User: The target is the bacterial large ribosomal subunit protein bL17.

Target sequence: MRHRKAGKKLSRNASHRRALLRNLVTELLRHGRIKTTLAKAKAMQSVAEKMITLGKRGDLHARRQALSFIQSKDMVHELFDTIAARYADRHGGYTRVLKLGQRQGDAAHIAIIELVEEK

Starting nanobody, numbered sequentially along the chain: QVQLVESGGGLVQAGGSLRLSCAASRRLSIEYDMAWFRQAPGKEREFVAKITGTGSFTTYGDSVKGRFTISRDKGKNTVYLQMDSLKPEDTAVYYCAAIEAPTEENLQPGHAYWGQGTQVTVSS

This is the structural model for those sequences.
Amino acid sequence: MRHRKAGKKLSRNASHRRALLRNLVTELLRHGRIKTTLAKAKAMQSVAEKMITLGKRGDLHARRQALSFIQSKDMVHELFDTIAARYADRHGGYTRVLKLGQRQGDAAHIAIIELVEEK
Amino acid sequence: QVQLVESGGGLVQAGGSLRLSCAASRRLSIEYDMAWFRQAPGKEREFVAKITGTGSFTTYGDSVKGRFTISRDKGKNTVYLQMDSLKPEDTAVYYCAAIEAPTEENLQPGHAYWGQGTQVTVSS
Repeated sequence: MRHRKAGKKLSRNASHRRALLRNLVTELLRHGRIKTTLAKAKAMQSVAEKMITLGKRGDLHARRQALSFIQSKDMVHELFDTIAARYADRHGGYTRVLKLGQRQGDAAHIAIIELVEEK
Repeated sequence: QVQLVESGGGLVQAGGSLRLSCAASRRLSIEYDMAWFRQAPGKEREFVAKITGTGSFTTYGDSVKGRFTISRDKGKNTVYLQMDSLKPEDTAVYYCAAIEAPTEENLQPGHAYWGQGTQVTVSS
């Protein structure tokens, strides 16, 4: 009987994780960088780069796929029309994680994740 | 506390160029983005340009794209705004700002330091 509790909790954790990643990736694209924990910066990195790859594809299917995650029409527009164009000649590596050390008080490992400028 | 001091403003003819500098009183951490804003008389303060603390990402306001370039010196506490093809509409007080990167808790830019501003006047 306790096994059903674990399955239900994992479903709620997946929904929470998706919502957290959605917000972090959306704000990364909006501001170009965000300060968070090192663990969260690493977790969001592959998701953020996947969104940029969709923007580079540029077709309607890719745009709909990006919208299903980001859920902001304005940010998907910005991703596809402005941000992705900056990386036309780059094949991955659109983000970097900068370690800032441990936060005083709770000792959390802090980092900045940022978009890399394409020349 | 950090003080930001703008310089390089002045009077210039339309089509001309100016280079603004912003010096910080001490080295700011890479957590701070450096930005330029401007305010013409009777108007709201307008975003001009931003550069991230590492210098890896720049953003420009629509009215200045292609004409203005933000940059920073490695190893120095100085940020520059190169302004080319100046128009009378660019006349304003230009402010330098250091703006803490957004955090996950509020997803908003954090504390900002502001300079006193430098006047740029573009004559027709």

Every structure and every change in binding here comes from computation, not measurement.

What happens with K to T at position 50, A to V at position 101 and P to G at position 102?

Expert: Predicted affinity falls. In the parent sequence, K50 in CDR2 hydrogen-bonds to the backbone of target H31. In CDR3, A101 grazes target R33, while P102 rests against target H31 and forms a backbone hydrogen bond with target K35. The variant has no reliable modelled position on the target, and no single mutation can be blamed, so all three are dropped.

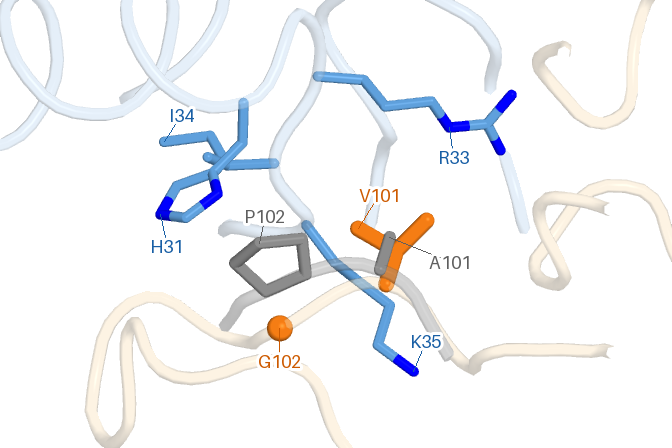
P to G at position 102 and A to V at position 101 near target H31, R33, I34 and K35, with old side chains gray, new ones orange and target residues blue. Here and below, any dashes link polar atoms that lie close in one sampled model; the text follows the consensus of the predictions, so the two can differ.

User: What about S to N at position 56?

Expert: Predicted binding is essentially unchanged. S56 in CDR2 hydrogen-bonds to target E114 and pairs backbone to backbone with target E117. Asparagine loses the first bond but keeps the second, which needs no particular side chain. The parent sequence stays.

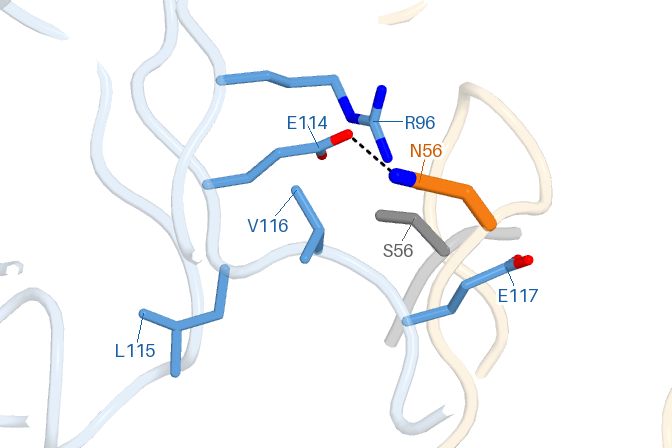
S to N at position 56, beside target E114, L115, V116 and E117.

User: And L to T at position 107?

Expert: Predicted affinity holds about level, so the mutation is not kept. L107 in CDR3 lies against N23 and E27 on a target helix, whereas the smaller threonine makes no lasting contact. That packing appears dispensable.

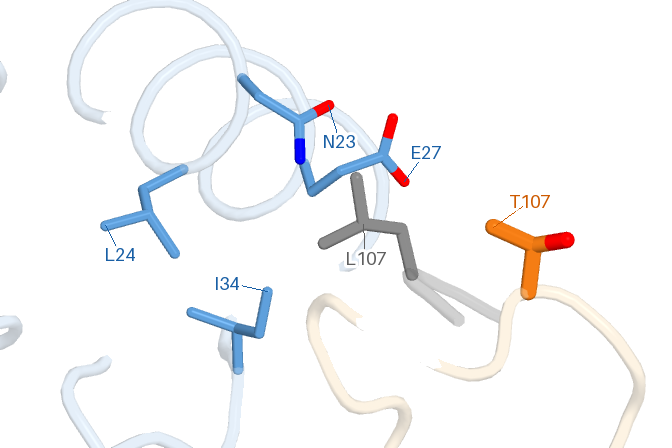
L to T at position 107, with target N23, L24 and E27.

User: How does F to A at position 57 fare?

Expert: This variant is predicted to bind worse. The ring of F57 in CDR2 sits against target G32, R86 and L115. With only a methyl group left, the complex cannot be modelled with confidence, which suggests that this patch needs a large side chain. F57 stays.

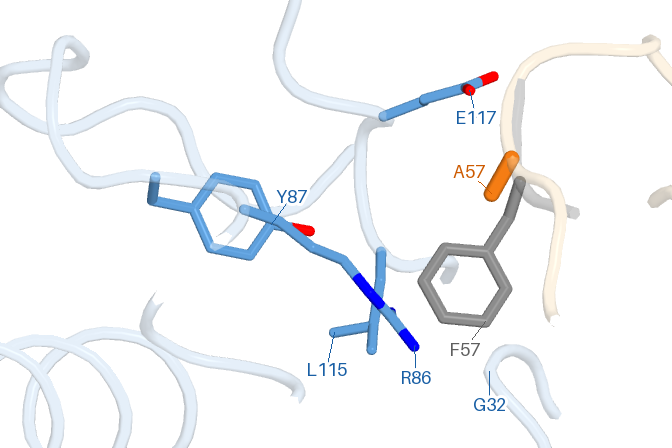
F to A at position 57, among target G32, R86 and L115.

User: What does K to T at position 50 do alone?

Expert: It is predicted to diminish binding and is discarded. No dependable binding arrangement emerges, and threonine is probably too short to reach the backbone of target H31 as lysine does. This mutation could account for the earlier triple variant's result, though its companions may also have contributed.

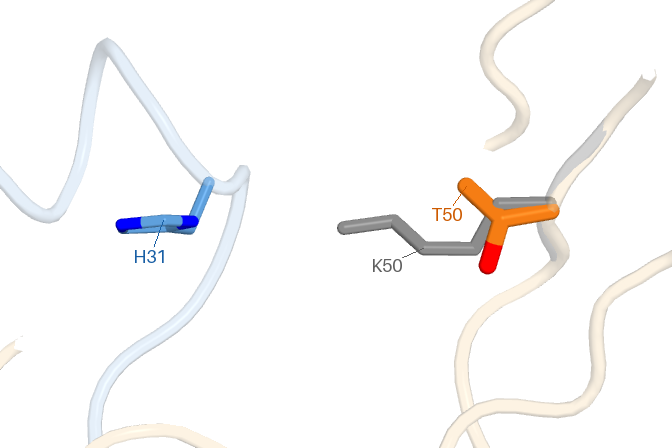
K to T at position 50, near target H31.

User: Suppose we combine S to P at position 56, F to L at position 57 and L to V at position 107?

Expert: Predicted affinity drops, and the parent sequence stands. The variant's placement is too uncertain to read contacts from. Proline lacks serine's hydroxyl and backbone NH, which could disturb the bonds to target E114 and E117. Leucine removes the aromatic ring beside target R86, and valine shortens the side chain facing target N23. Their effects cannot be separated.

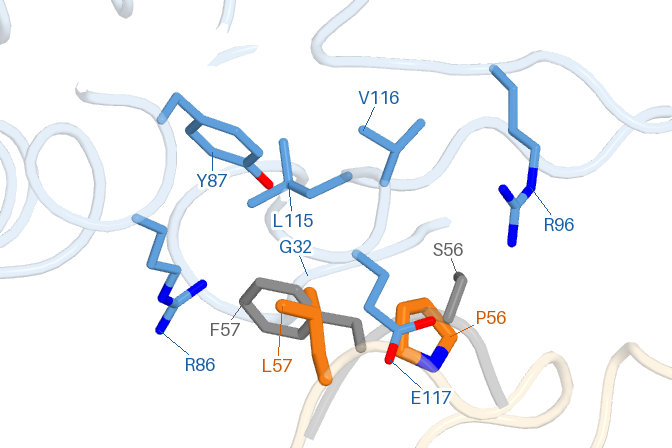
F to L at position 57 and S to P at position 56, with target G32, R86, L115 and E117.

User: What about I to K at position 30, S to Y at position 56 and E to L at position 104?

Expert: The combination is predicted to bind worse and is set aside. In the parent sequence, I30 in CDR1 touches target L98 and L100, while E104 in CDR3 hydrogen-bonds to target T36 and forms a salt bridge with target K40. The variant puts a charge beside those leucines, removes the acid and adds bulk near target E114. Any of these might matter, but no trustworthy complex is available to tell.

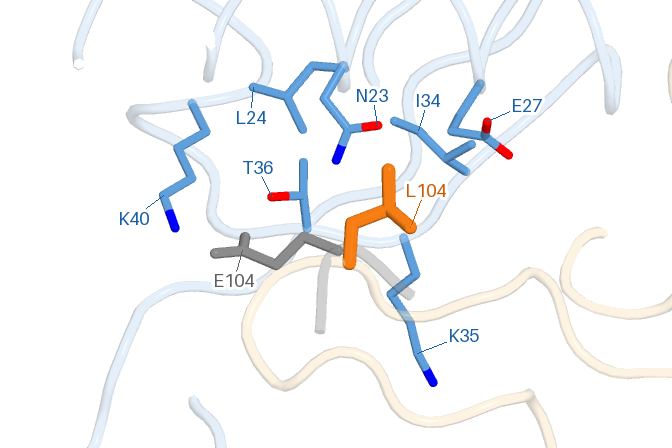
E to L at position 104, near target K35, T36 and K40.

User: And F to W at position 57?

Expert: Predicted affinity rises sharply. Tryptophan keeps phenylalanine's contacts with target G32, R86 and L115 and extends to I83, Y87, V116 and E117. Its larger ring system seems to fill the space between the target's helix and strand more completely. Nearby, binder S56 settles against target E114, and binder T58 gains a hydrogen bond to target R86. This variant becomes the parent sequence.

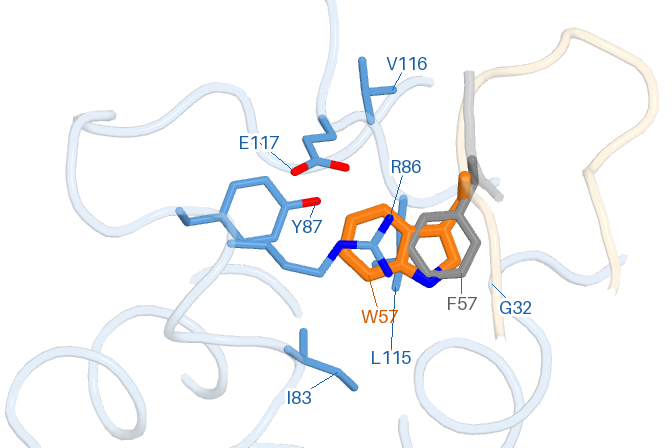
F to W at position 57, among target I83, R86, Y87, L115 and V116.

User: What does W to Y at position 57 do?

Expert: Tyrosine is predicted to bind worse, so W57 stays. It hydrogen-bonds to target R86 but no longer reaches target I83, Y87 or V116, and the neighbouring gains at binder S56 and T58 disappear. A polar bond apparently cannot replace tryptophan's broad nonpolar surface.

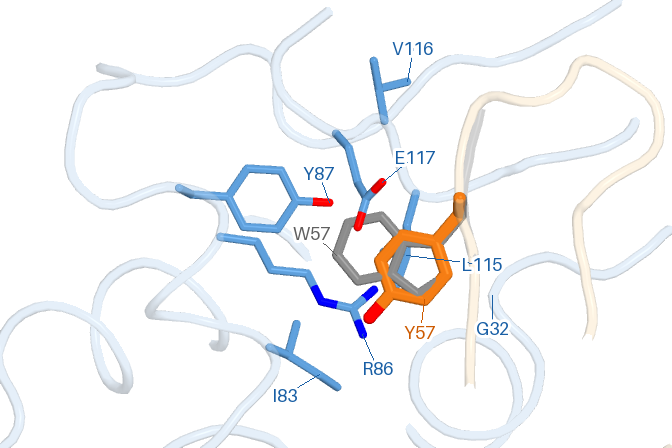
W to Y at position 57, with target I83, R86, Y87 and V116.

User: How about A to V at position 101 by itself?

Expert: This mutation is predicted to boost binding and joins the parent sequence. Alanine only brushes target R33, whereas valine nestles against it, plausibly covering the arginine's nonpolar stem. The gain comes despite some lost contacts, including the salt bridge from binder E100 to target K35. Its earlier appearance alongside other mutations was a poor guide to its effect here.

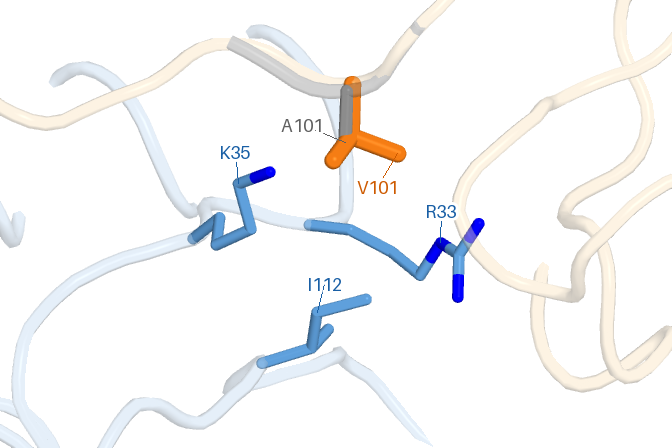
A to V at position 101, beside target R33, K35 and I112.

User: What happens with I to L at position 30?

Expert: There is no clear change in predicted affinity, and I30 stays. Either residue hydrogen-bonds to target R33 through its backbone. Binder E31, Y32 and P102 pick up contacts with target K35, R33 and I34 respectively, without evident benefit.

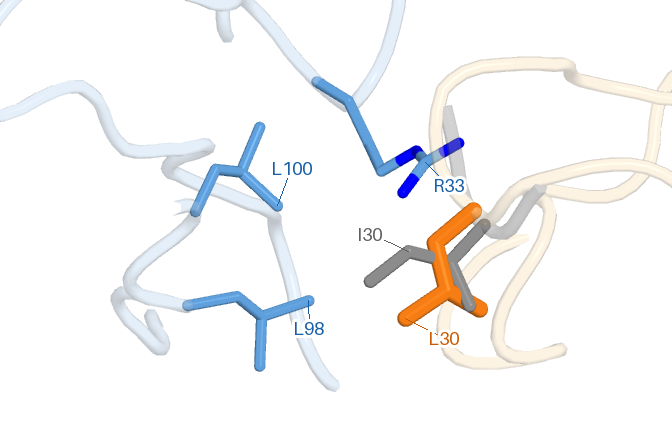
I to L at position 30, near target R33, L98 and L100.

User: And G to I at position 53?

Expert: The variant is predicted to bind about as well as the parent sequence and is not adopted. This CDR2 position only skims target R33 with either residue, so the added bulk seems to find little to grip.

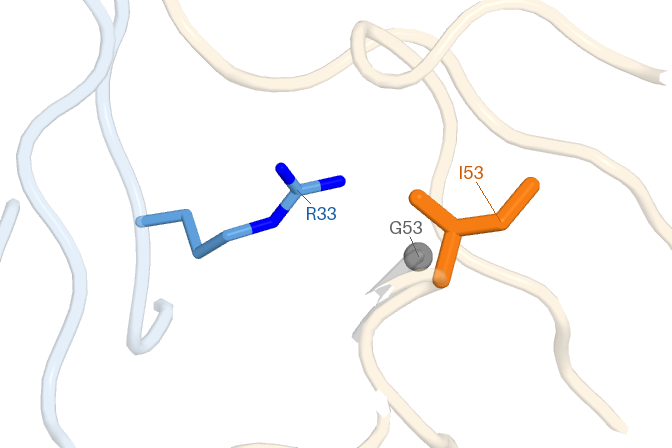
G to I at position 53, near target R33.

User: What about L to F at position 107?

Expert: Predicted binding stays much the same, so L107 remains. Phenylalanine adds target L24 to the contacts with N23 and E27, while binder P109 loses touch with target H31. Neither shrinking nor enlarging this side chain has mattered much.

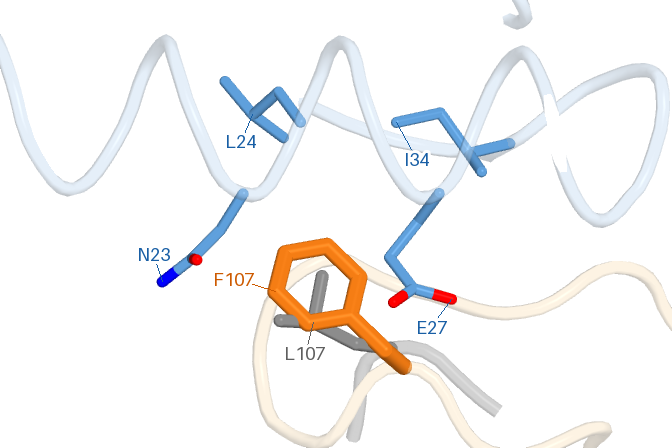
L to F at position 107, with target N23, L24 and E27.

User: How do I to L at position 30, E to D at position 104 and N to R at position 106 fare together?

Expert: Predicted affinity rises, and all three enter the parent sequence. L30 keeps the backbone bond to target R33. D104, though shorter than glutamate, preserves the bonds to target K35 and T36 and the salt bridge with target K40. Position 106 in CDR3 has no stable contact before or after. The new contacts elsewhere also appeared with L30 alone, without benefit, so the contacts do not explain the gain, and no single mutation earns the credit.

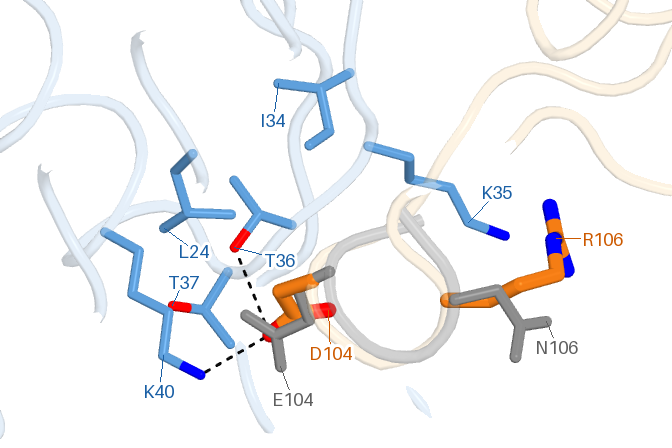
E to D at position 104 and N to R at position 106, near target K35, T36 and K40.

User: What does K to G at position 50 do?

Expert: Predicted affinity falls steeply, and K50 is retained. Glycine has no side chain to reach the backbone of target H31. Binder Y32 also loses its bond to target R33, and binder S56 its packing against target E114 and V116. Together with the threonine result, this suggests that lysine's long reach helps seat the surrounding interface.

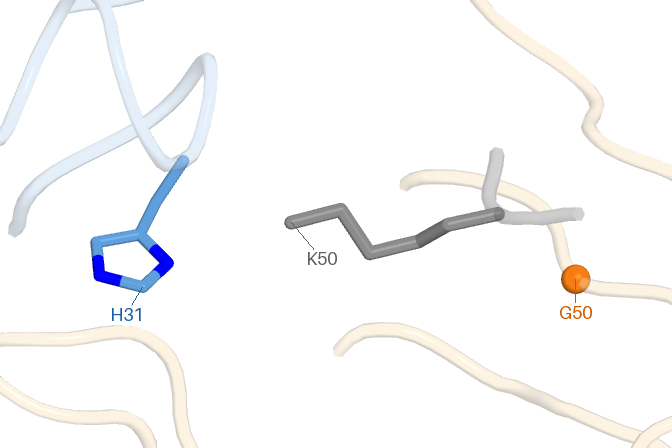
K to G at position 50, near target H31.

User: And W to P at position 57?

Expert: The variant is predicted to bind far worse and is discarded. Proline gives up tryptophan's broad contact and merely grazes target R86 and E117. The hydrogen bonds from binder K50 to target H31 and from binder S56 to target E114 vanish too. Lost bulk and a constrained backbone probably unsettle CDR2.

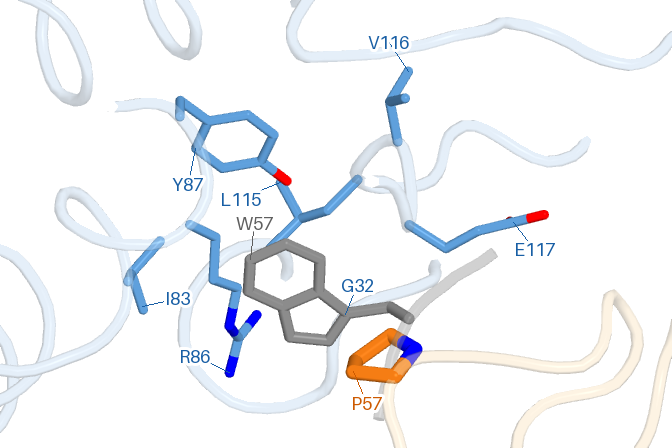
W to P at position 57, among target I83, R86, Y87, L115 and E117.

User: What about T to K at position 58?

Expert: Predicted affinity hardly moves, and T58 stays. In CDR2, threonine hydrogen-bonds to target R86 through both its backbone and its side chain. Lysine keeps only the backbone bond, so the hydroxyl seems optional.

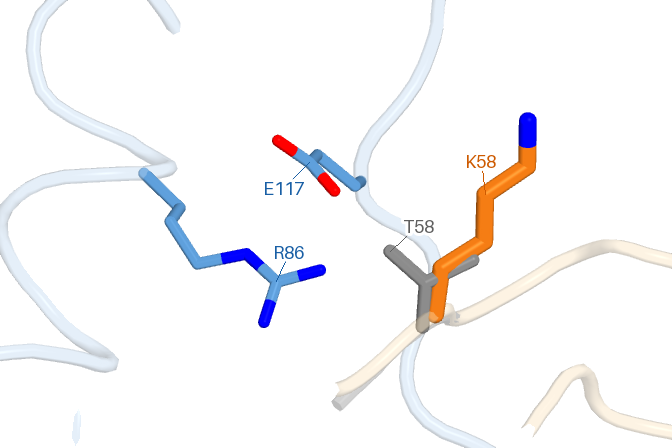
T to K at position 58, beside target R86 and E117.

User: Which design is best overall, and what does this target want from a binder?

Expert: The best design carries L30, W57, V101, D104 and R106. It is predicted to bind far better than the starting nanobody, and its interface is modelled with confidence.

Final sequence: QVQLVESGGGLVQAGGSLRLSCAASRRLSLEYDMAWFRQAPGKEREFVAKITGTGSWTTYGDSVKGRFTISRDKGKNTVYLQMDSLKPEDTAVYYCAAIEVPTDERLQPGHAYWGQGTQVTVSS

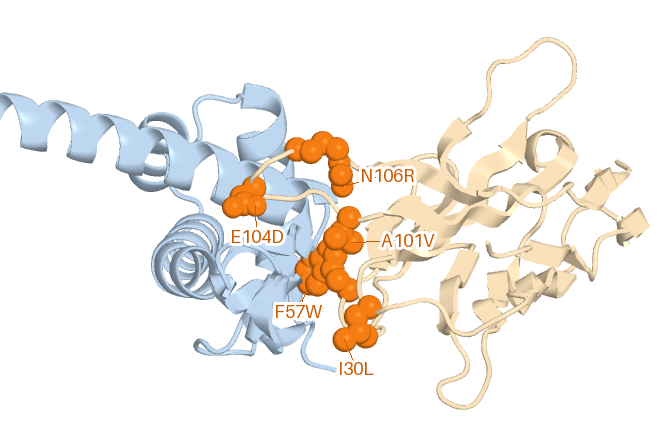
The whole final complex, with the target pale blue, the binder pale orange and side chains that differ from the start as orange spheres.

The predictions favor a large aromatic side chain at binder position 57, with tryptophan the best of those tried, spanning target I83, R86, Y87 and L115 to E117. They also favor a long hydrogen-bond donor, lysine, at position 50 to reach the backbone of target H31, and a compact hydrophobic valine at position 101 against target R33.

Around these, binder D33, E31, D104 and E105 pair with the target's basic R33, K35, K40 and R103 respectively, although no variant isolates the value of those charges. Backbone hydrogen bonds from binder positions 56, 102 and 104 complete the fit. Positions 30, 53, 56, 58 and 107 accept the single mutations tried with little predicted change.

The changes to avoid are shortening K50 and replacing W57 with a smaller residue, since these are predicted to diminish binding.